Designing an antibody against a Campylobacter sensor histidine kinase

The binder covers a patch where a helix lies beside a beta strand, offering charged side chains, hydrophobic ones and exposed backbone. The target is a sensor histidine kinase from an unclassified Campylobacter, possibly just one domain of it. Every structure and outcome here is computed, not measured.

Target: MAISKAAHTISNLYEDLTILRLNKKYEENEEVNLSHVVSERLEFFSLNLKQKGINLTADIKDVTLVTSKFKVRKIVDNLLSNAVKYSNEGGDVSVKLDKKALVVTNSGQGISKENLPHIFDLYTRFDEANGGFGIGLNIVKKFCDELKFKVNCKSSGGITEFKVTF

Starting antibody Fv: VH: EVQLVESGGGLVQPGGSLRLSCAASGFSLYPFPIHWVRQAPGKGLEWVAYIILLRDKTDYADSVKGRFTISADTSKNTAYLQMNSLRAEDTAVYYCARNRDSYTRNGPRYLAYWGQGTLVTVSS VL: DIQMTQSPSSLSASVGDRVTITCRASQDISNYLAWYQQKPGKAPKLLIYSADSLESGVPSRFSGSGSGTDFTLTISSLQPEDFATYYCQQGYSNPLTFGQGTKVEIK

Predicted structure:
Amino acid sequence: MAISKAAHTISNLYEDLTILRLNKKYEENEEVNLSHVVSERLEFFSLNLKQKGINLTADIKDVTLVTSKFKVRKIVDNLLSNAVKYSNEGGDVSVKLDKKALVVTNSGQGISKENLPHIFDLYTRFDEANGGFGIGLNIVKKFCDELKFKVNCKSSGGITEFKVTF
Amino acid sequence: EVQLVESGGGLVQPGGSLRLSCAASGFSLYPFPIHWVRQAPGKGLEWVAYIILLRDKTDYADSVKGRFTISADTSKNTAYLQMNSLRAEDTAVYYCARNRDSYTRNGPRYLAYWGQGTLVTVSS
Amino acid sequence: DIQMTQSPSSLSASVGDRVTITCRASQDISNYLAWYQQKPGKAPKLLIYSADSLESGVPSRFSGSGSGTDFTLTISSLQPEDFATYYCQQGYSNPLTFGQGTKVEIK
Repeated sequence: MAISKAAHTISNLYEDLTILRLNKKYEENEEVNLSHVVSERLEFFSLNLKQKGINLTADIKDVTLVTSKFKVRKIVDNLLSNAVKYSNEGGDVSVKLDKKALVVTNSGQGISKENLPHIFDLYTRFDEANGGFGIGLNIVKKFCDELKFKVNCKSSGGITEFKVTF
Repeated sequence: EVQLVESGGGLVQPGGSLRLSCAASGFSLYPFPIHWVRQAPGKGLEWVAYIILLRDKTDYADSVKGRFTISADTSKNTAYLQMNSLRAEDTAVYYCARNRDSYTRNGPRYLAYWGQGTLVTVSS
Repeated sequence: DIQMTQSPSSLSASVGDRVTITCRASQDISNYLAWYQQKPGKAPKLLIYSADSLESGVPSRFSGSGSGTDFTLTISSLQPEDFATYYCQQGYSNPLTFGQGTKVEIK
């Protein structure tokens, strides 16, 4: 249990750091079916969601954009991973996709007013122990900026919402 | 765009088995409830079953419960209806249909996309 | 199970006529009611959902109304392509159930 969790954490950190250093290779745009990407990544996280007993809902409209499939996939992955990590056992996660935005919402731990301005800052996993948020949300912000998307976060009343506006 | 294509219908004897396939394209199965609906010749529509992969949920009409099994394989983007212990009254055109909406709090209520149907005939 | 009863079972009308089909649920189903059109040899096509919401691509001559137990489909000016059988369906609870159908014939 502890050894397996540590191995997954180290692997995730290594991948994220590699992406930050080598991001340039994934700059090509193509026609991307966002509805398909979001659906596939929801399935990818299905075991993690089930293991926490999360009540998942999804409101996915048909959306296709000319954009980077790799960068969009990484945005989705980091938002879903974050939602799983910060949801309580038996919590709620919802995903909404339409022509305007991707919205990922989770119930559970909130983000304090003190930390909210800093959630997109670059941190390592060690910074998570010291109040940091890792590098996943930094990747979200970086890729959103490169794709000319906006990312916002609201957190209050035990509900946290990340909204990526296209 | 969104398309569903059924296959696997045919003639089968009472007590036999048949597996229907519903190949989906233009969308990923995972978040969308998939239904089977049948129509006996000259008759109305009868809901048979649904699967919601996102919630690991299935449900069946009483008339087929225990005999039919709905399943899906997301790697092939295909849903299936395994029909066992077939009876003459199971003779129908079988449609697969995608729920209008992905799974939300509103639940699987309306059938917006339908395949062309596949005929199952159960006869001696 | 929730029983859905349509009226009439069949009707004949001329092009341009206003056609009304009714559907009664055996219990309160709120607004969880759909209408489908089915032409011979074809799959059903969703026309109306949530009792009164028009599905994308459906002509505006189709409209739905009602809530609770009594529902109506209206075709404001019947066209030759509207020859079909129409089904209501409750989406309130499992099993999903359909009315017996209303066959619309054009004179």

Numbering runs sequentially along each chain. The starting design, our first lead, meets the target through heavy-chain residues, mostly in the CDR loops.

Problem: How does heavy-chain Y30T (CDR-H1) with R105S (CDR-H3) compare with the start?

Solution: It ranks far lower, and cannot be placed reliably on the target. Heavy-chain Tyr30 lies against target Leu42, Glu43 and Ser46, while heavy-chain Arg105 only grazes target Thr57. Losing the ring is the likelier cause, though neither mutation is tested alone.

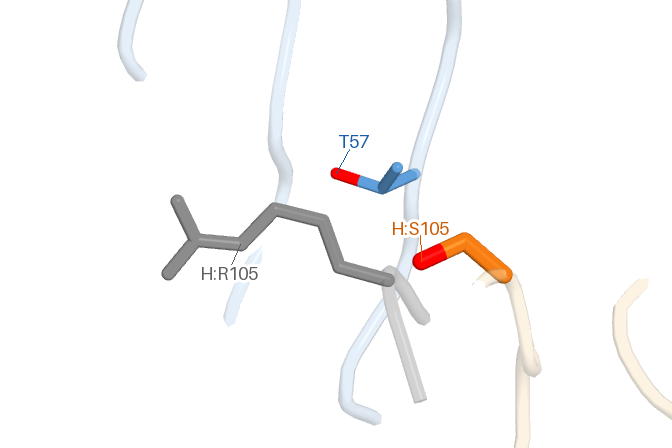
Heavy-chain R105S near target Thr57, overlaid on the lead's pose, with the old side chain gray, the new orange and target residues blue. Only one of the repeated predictions is pictured each time, with dashes for its possible hydrogen bonds; the text counts only contacts that most of the models share.

Problem: What do heavy-chain L54F and D56K do in CDR-H2?

Solution: They bring a large predicted loss, with no dependable pose. In the lead, heavy-chain Leu54 rests on target Leu56, and heavy-chain Asp56 forms a salt bridge with target Lys50. The mutant would put like charges there.

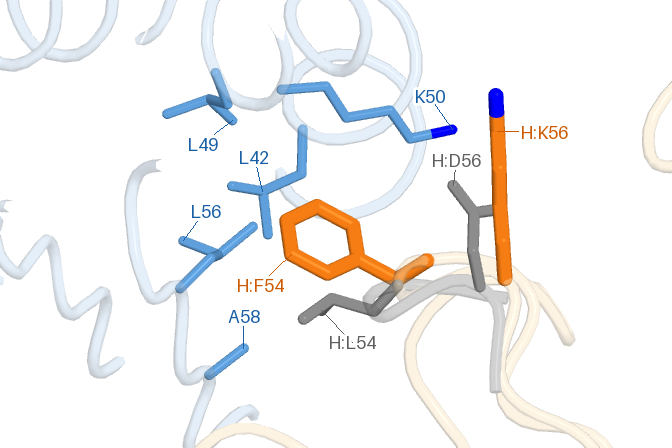
Heavy-chain L54F and D56K near target Lys50 and Leu56, overlaid on the lead's pose.

Problem: What if heavy-chain D56K is paired with L54W?

Solution: Predicted affinity is far lower, and the binding mode is uncertain. The charge reversal facing target Lys50 may explain both results, but either ring could also crowd target Leu56.

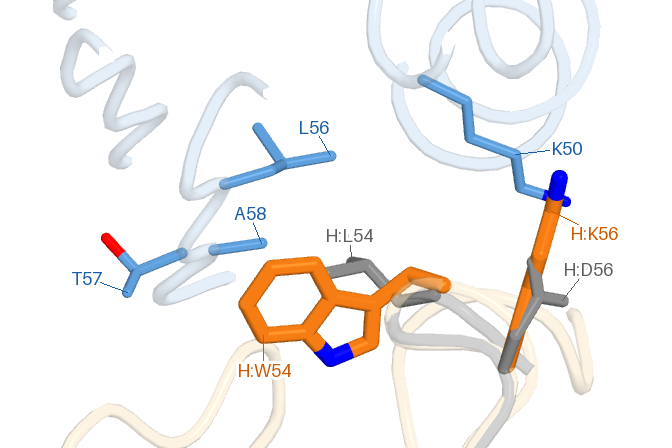
Heavy-chain L54W and D56K near target Lys50 and Leu56, overlaid on the lead's pose.

Problem: How does heavy-chain Y30V with D56H fare?

Solution: It underperforms badly in silico, without a settled pose. Valine would cover less of the target helix than tyrosine, and histidine offers target Lys50 no negative charge.

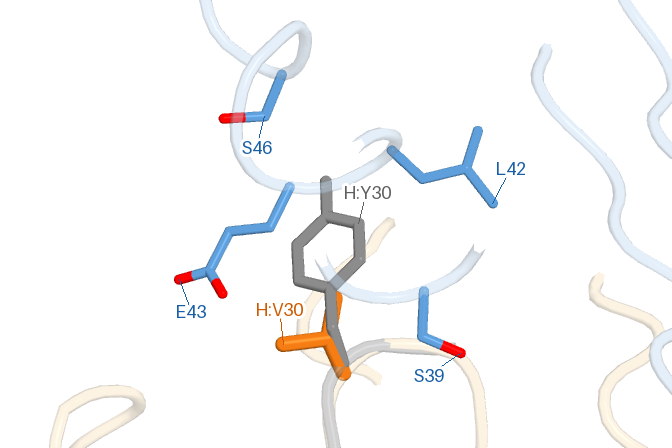
Heavy-chain Y30V near target Leu42, Glu43 and Ser46, overlaid on the lead's pose.

Problem: What follows from heavy-chain P31E (CDR-H1) and R55N (CDR-H2)?

Solution: The predicted effect is strongly negative, and placement is unreliable. Heavy-chain Pro31 sits against target Ser39 and Ile60, whereas heavy-chain Arg55 just brushes target Asn55 and Leu56. Glutamate plausibly loosens the loop and brings charge to a partly hydrophobic spot.

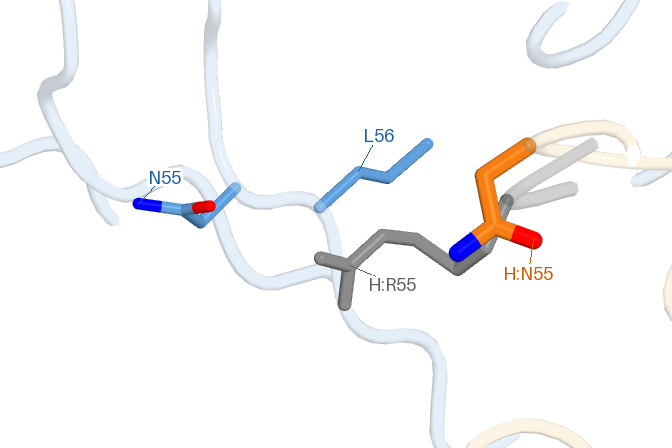
Heavy-chain R55N near target Asn55 and Leu56, overlaid on the lead's pose.

Problem: Where does heavy-chain R55L with S102N (CDR-H3) rank?

Solution: Far lower, with no trustworthy pose. Heavy-chain Ser102 hydrogen-bonds to the backbone of target Ala58, Asp59 and Ile60. Asparagine is polar too, but may be too long to sit so close to the strand.

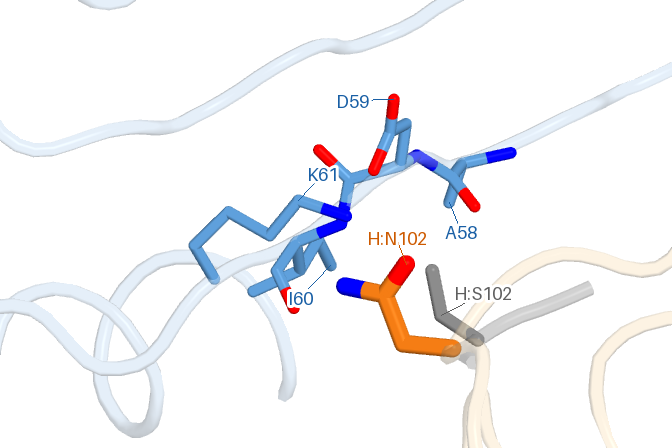
Heavy-chain S102N beside target Ala58 through Lys61, overlaid on the lead's pose.

Problem: What is the effect of heavy-chain Y30F with Y103N (CDR-H3)?

Solution: A predicted loss, with the pose left in doubt. Heavy-chain Tyr103 leans on target Thr57 and makes a backbone hydrogen bond with target Ala58. Asparagine removes that ring, while Y30F removes only a hydroxyl, but the contacts cannot assign the cause.

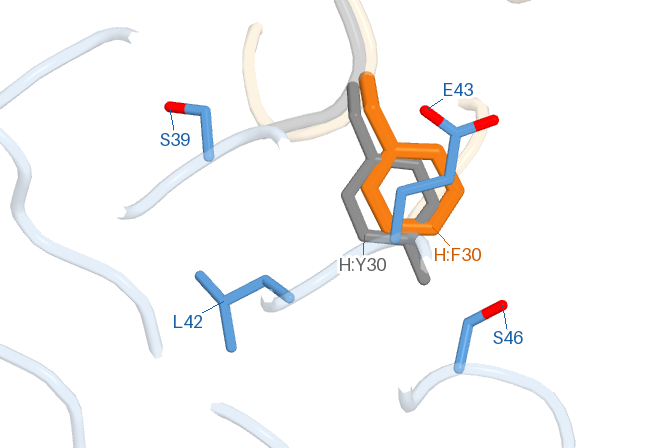
Heavy-chain Y30F near target Leu42, Glu43 and Ser46.

Problem: How do heavy-chain S28H (CDR-H1) and R55Q perform?

Solution: The mutant ranks far higher and becomes the current lead, carrying both mutations forward. Heavy-chain Ser28 hardly reaches the helix, whereas His28 lies against target His36, Ser39, Glu40 and Glu43. Heavy-chain Gln55 replaces arginine's glancing contact with a hydrogen bond to the backbone of target Leu56.

Elsewhere, the heavy-chain Gly26 backbone bonds to target Asn33, and target Asp62 gains a salt bridge from heavy-chain Arg98 and a hydrogen bond from heavy-chain Tyr113. The antibody seems to seat more fully, though neither mutation can take sole credit.

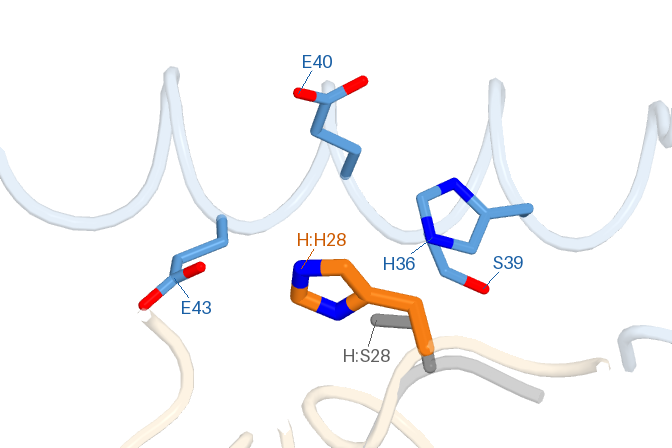
Heavy-chain S28H near target His36, Ser39, Glu40 and Glu43.

Problem: What do heavy-chain Y30F and F32P, both in CDR-H1, do to this lead?

Solution: They cause a large predicted loss. Heavy-chain Phe30 keeps tyrosine's contacts, but Pro32 gives up Phe32's hold on target Ile60. Heavy-chain Arg98 loses target Asp62, and heavy-chain Ser102 and Tyr103 lose their bonds to target Ala58. This suggests that the ring at heavy-chain 32 helps support CDR-H3.

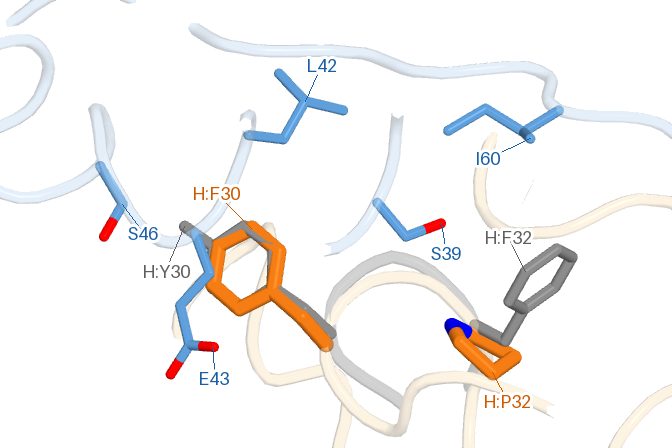
Heavy-chain Y30F and F32P near target Leu42, Glu43, Ser46 and Ile60.

Problem: How does heavy-chain Q55M with S102L compare?

Solution: Predicted affinity is much lower, and no clear pose emerges. These hydrophobic side chains cannot replace the hydrogen bonds from heavy-chain Gln55 and Ser102 to the target backbone at Leu56, Ala58 and Ile60.

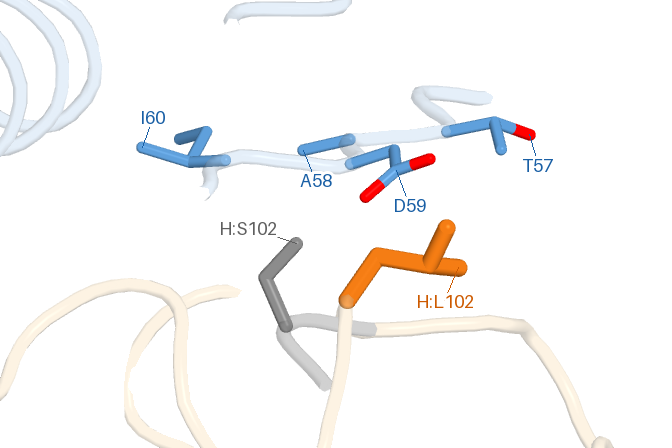
Heavy-chain S102L beside target Thr57 through Ile60.

Problem: What about heavy-chain L54V with S102H?

Solution: It ranks far lower and docks uncertainly. Valine may fall short of target Leu56, and histidine may crowd target Ala58 and Ile60. Every replacement tried for heavy-chain Ser102 is larger, which hints at a size limit, although each has a partner mutation.

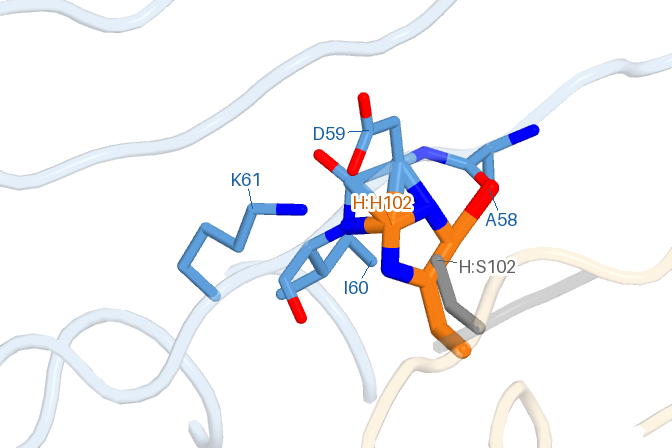
Heavy-chain S102H beside target Ala58 through Lys61.

Problem: What happens with heavy-chain G26R and Y30A in CDR-H1?

Solution: The predicted effect is strongly negative. Heavy-chain Arg26 only skims target Asn33, losing glycine's backbone hydrogen bond. Heavy-chain Ala30 still meets target Glu43 but no longer Leu42 or Ser46. Both changes thin the interface.

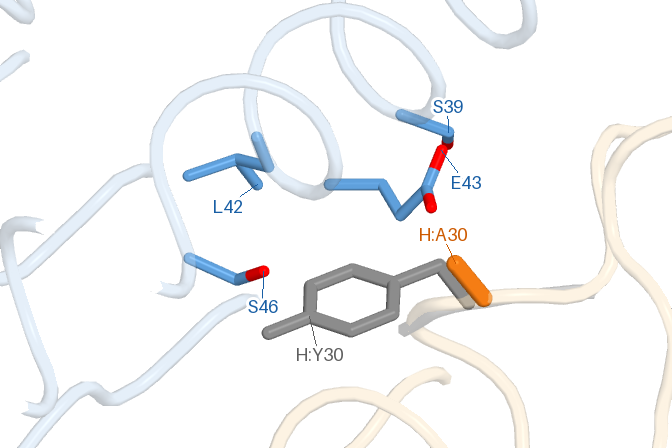
Heavy-chain Y30A near target Leu42, Glu43 and Ser46.

Problem: How does heavy-chain Y30F fare alongside Y103D?

Solution: It outperforms the current lead in silico and takes its place, with both mutations kept. Heavy-chain Phe30 retains target Leu42, Glu43 and Ser46, so the hydroxyl appears dispensable. Heavy-chain Asp103 keeps the backbone bond to target Ala58 and now presses against target Asp59. Those like charges would ordinarily repel, so the contacts do not readily explain the gain.

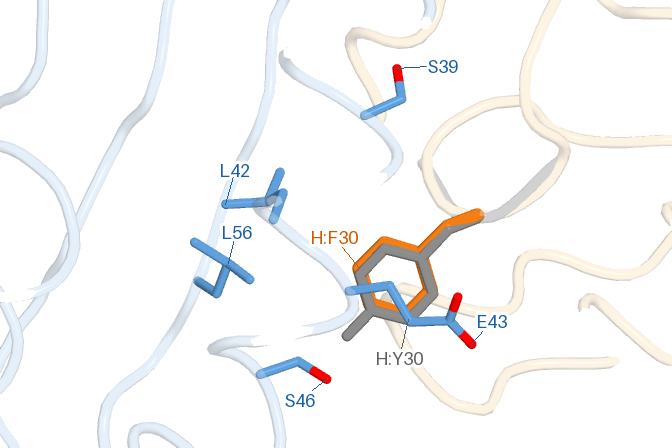
Heavy-chain Y30F near target Leu42, Glu43, Ser46 and Leu56.

Problem: What do heavy-chain F30K and P31E do together?

Solution: The mutant underperforms severely in silico, with no reliable placement. Flexible, charged side chains replace the rings that cover target Leu42 and Ile60. Lysine could in principle pair with target Glu43, but no benefit shows.

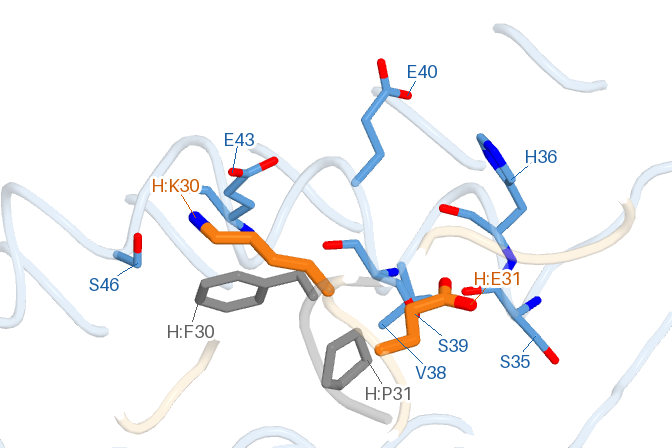
Heavy-chain F30K and P31E near target Ser39, Glu43 and Ser46, overlaid on the lead's pose.

Problem: Where does heavy-chain F27W (CDR-H1) with P31M rank?

Solution: Much lower, and its pose is doubtful. Heavy-chain Phe27 scarcely meets target His36, so tryptophan may matter through loop shape. Methionine is hydrophobic but lacks the compact rigidity of heavy-chain Pro31 against target Ser39 and Ile60.

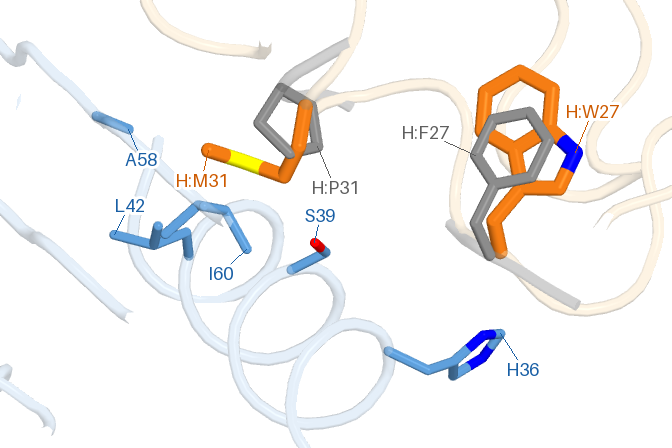
Heavy-chain P31M and F27W near target His36, Ser39 and Ile60.

Problem: And heavy-chain F27L with P31W?

Solution: This is a large predicted loss, without a convincing pose. Tryptophan may not fit between target Ser39 and Ile60, and leucine may alter the loop's core. Charged, flexible and bulky replacements for heavy-chain Pro31 all accompany losses, suggesting that its shape matters.

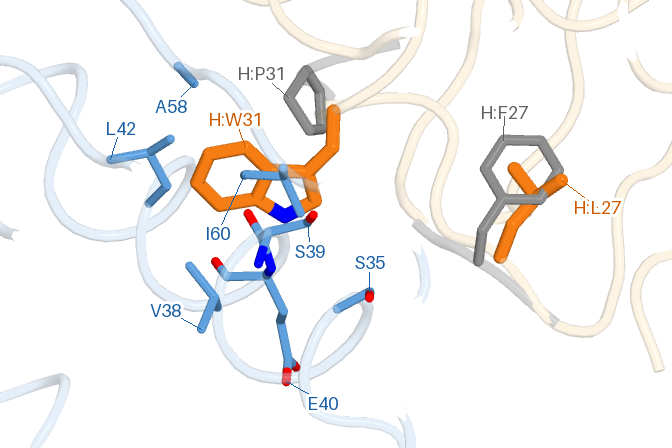
Heavy-chain P31W and F27L near target Ser39, Leu42 and Ile60, overlaid on the lead's pose.

Problem: What results from heavy-chain H28Y with D101Q (CDR-H3)?

Solution: Predicted affinity is lower. Heavy-chain Tyr28 keeps histidine's contacts and adds a hydrogen bond to target Glu43. Heavy-chain Gln101 trades aspartate's salt bridge with target Lys61 for a hydrogen bond and contact with target Asp59.

The pose also shifts. Heavy-chain Val2 gains target Asp62, and heavy-chain Pro31 moves from target Ile60 to Leu42, but heavy-chain Phe30 and Leu54 lose target Leu42 and Leu56, respectively. The new bonds apparently do not repay the lost salt bridge and hydrophobic contacts.

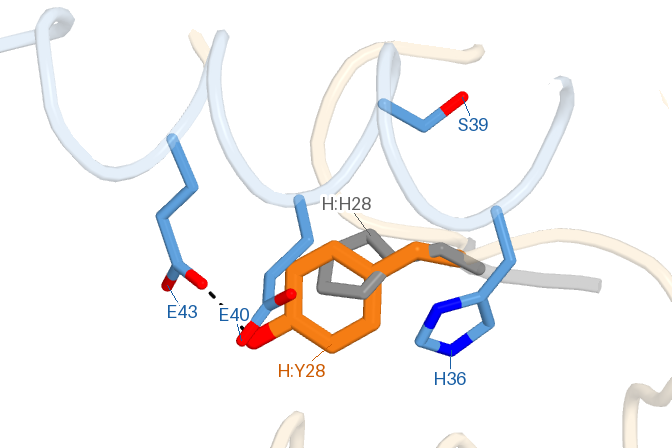
Heavy-chain H28Y near target His36, Ser39, Glu40 and Glu43.

The best design overall carries heavy-chain S28H, Y30F, R55Q and Y103D. It ranks far higher than the start, and its interface is confidently predicted.

Final design: VH: EVQLVESGGGLVQPGGSLRLSCAASGFHLFPFPIHWVRQAPGKGLEWVAYIILLQDKTDYADSVKGRFTISADTSKNTAYLQMNSLRAEDTAVYYCARNRDSDTRNGPRYLAYWGQGTLVTVSS VL: DIQMTQSPSSLSASVGDRVTITCRASQDISNYLAWYQQKPGKAPKLLIYSADSLESGVPSRFSGSGSGTDFTLTISSLQPEDFATYYCQQGYSNPLTFGQGTKVEIK

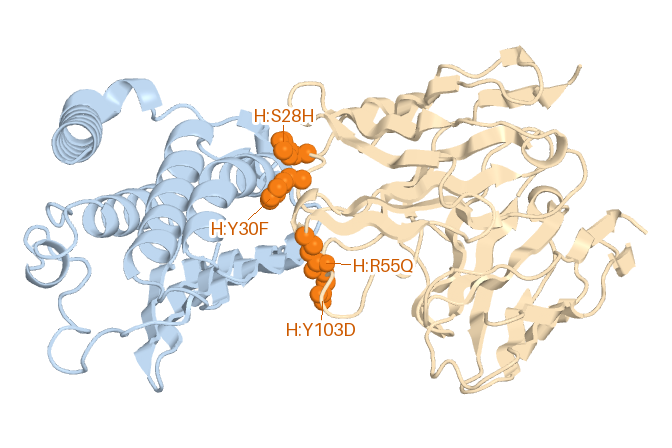
The final complex, target pale blue and binder pale orange, with side chains that differ from the start as orange spheres.

Along the target helix, the predictions favor rings: histidine at heavy-chain 28 over target His36 through Glu43, and an aromatic at heavy-chain 30 over target Leu42 and Ser46. Heavy-chain Pro31 and Phe32 cover target Ile60, and heavy-chain Leu54 covers target Leu56.

Along the strand, they favor a small hydrogen-bonding serine at heavy-chain 102 and a backbone bond from heavy-chain 103 to target Ala58. Heavy-chain Gln55 and Asp103 come with gains, though the glutamine's hydrogen bond is not evident in the final model. Around the rim, target Lys50 and Lys61 pair with heavy-chain Asp56 and Asp101, target Asp62 with heavy-chain Arg98 and Tyr113, and target Asn33 with the heavy-chain Gly26 backbone.

Since mutations always come in pairs, individual preferences remain inferences. The predictions argue against losing the rings at heavy-chain 30 to 32, enlarging heavy-chain Ser102, or removing the negative charges that face the target's lysines.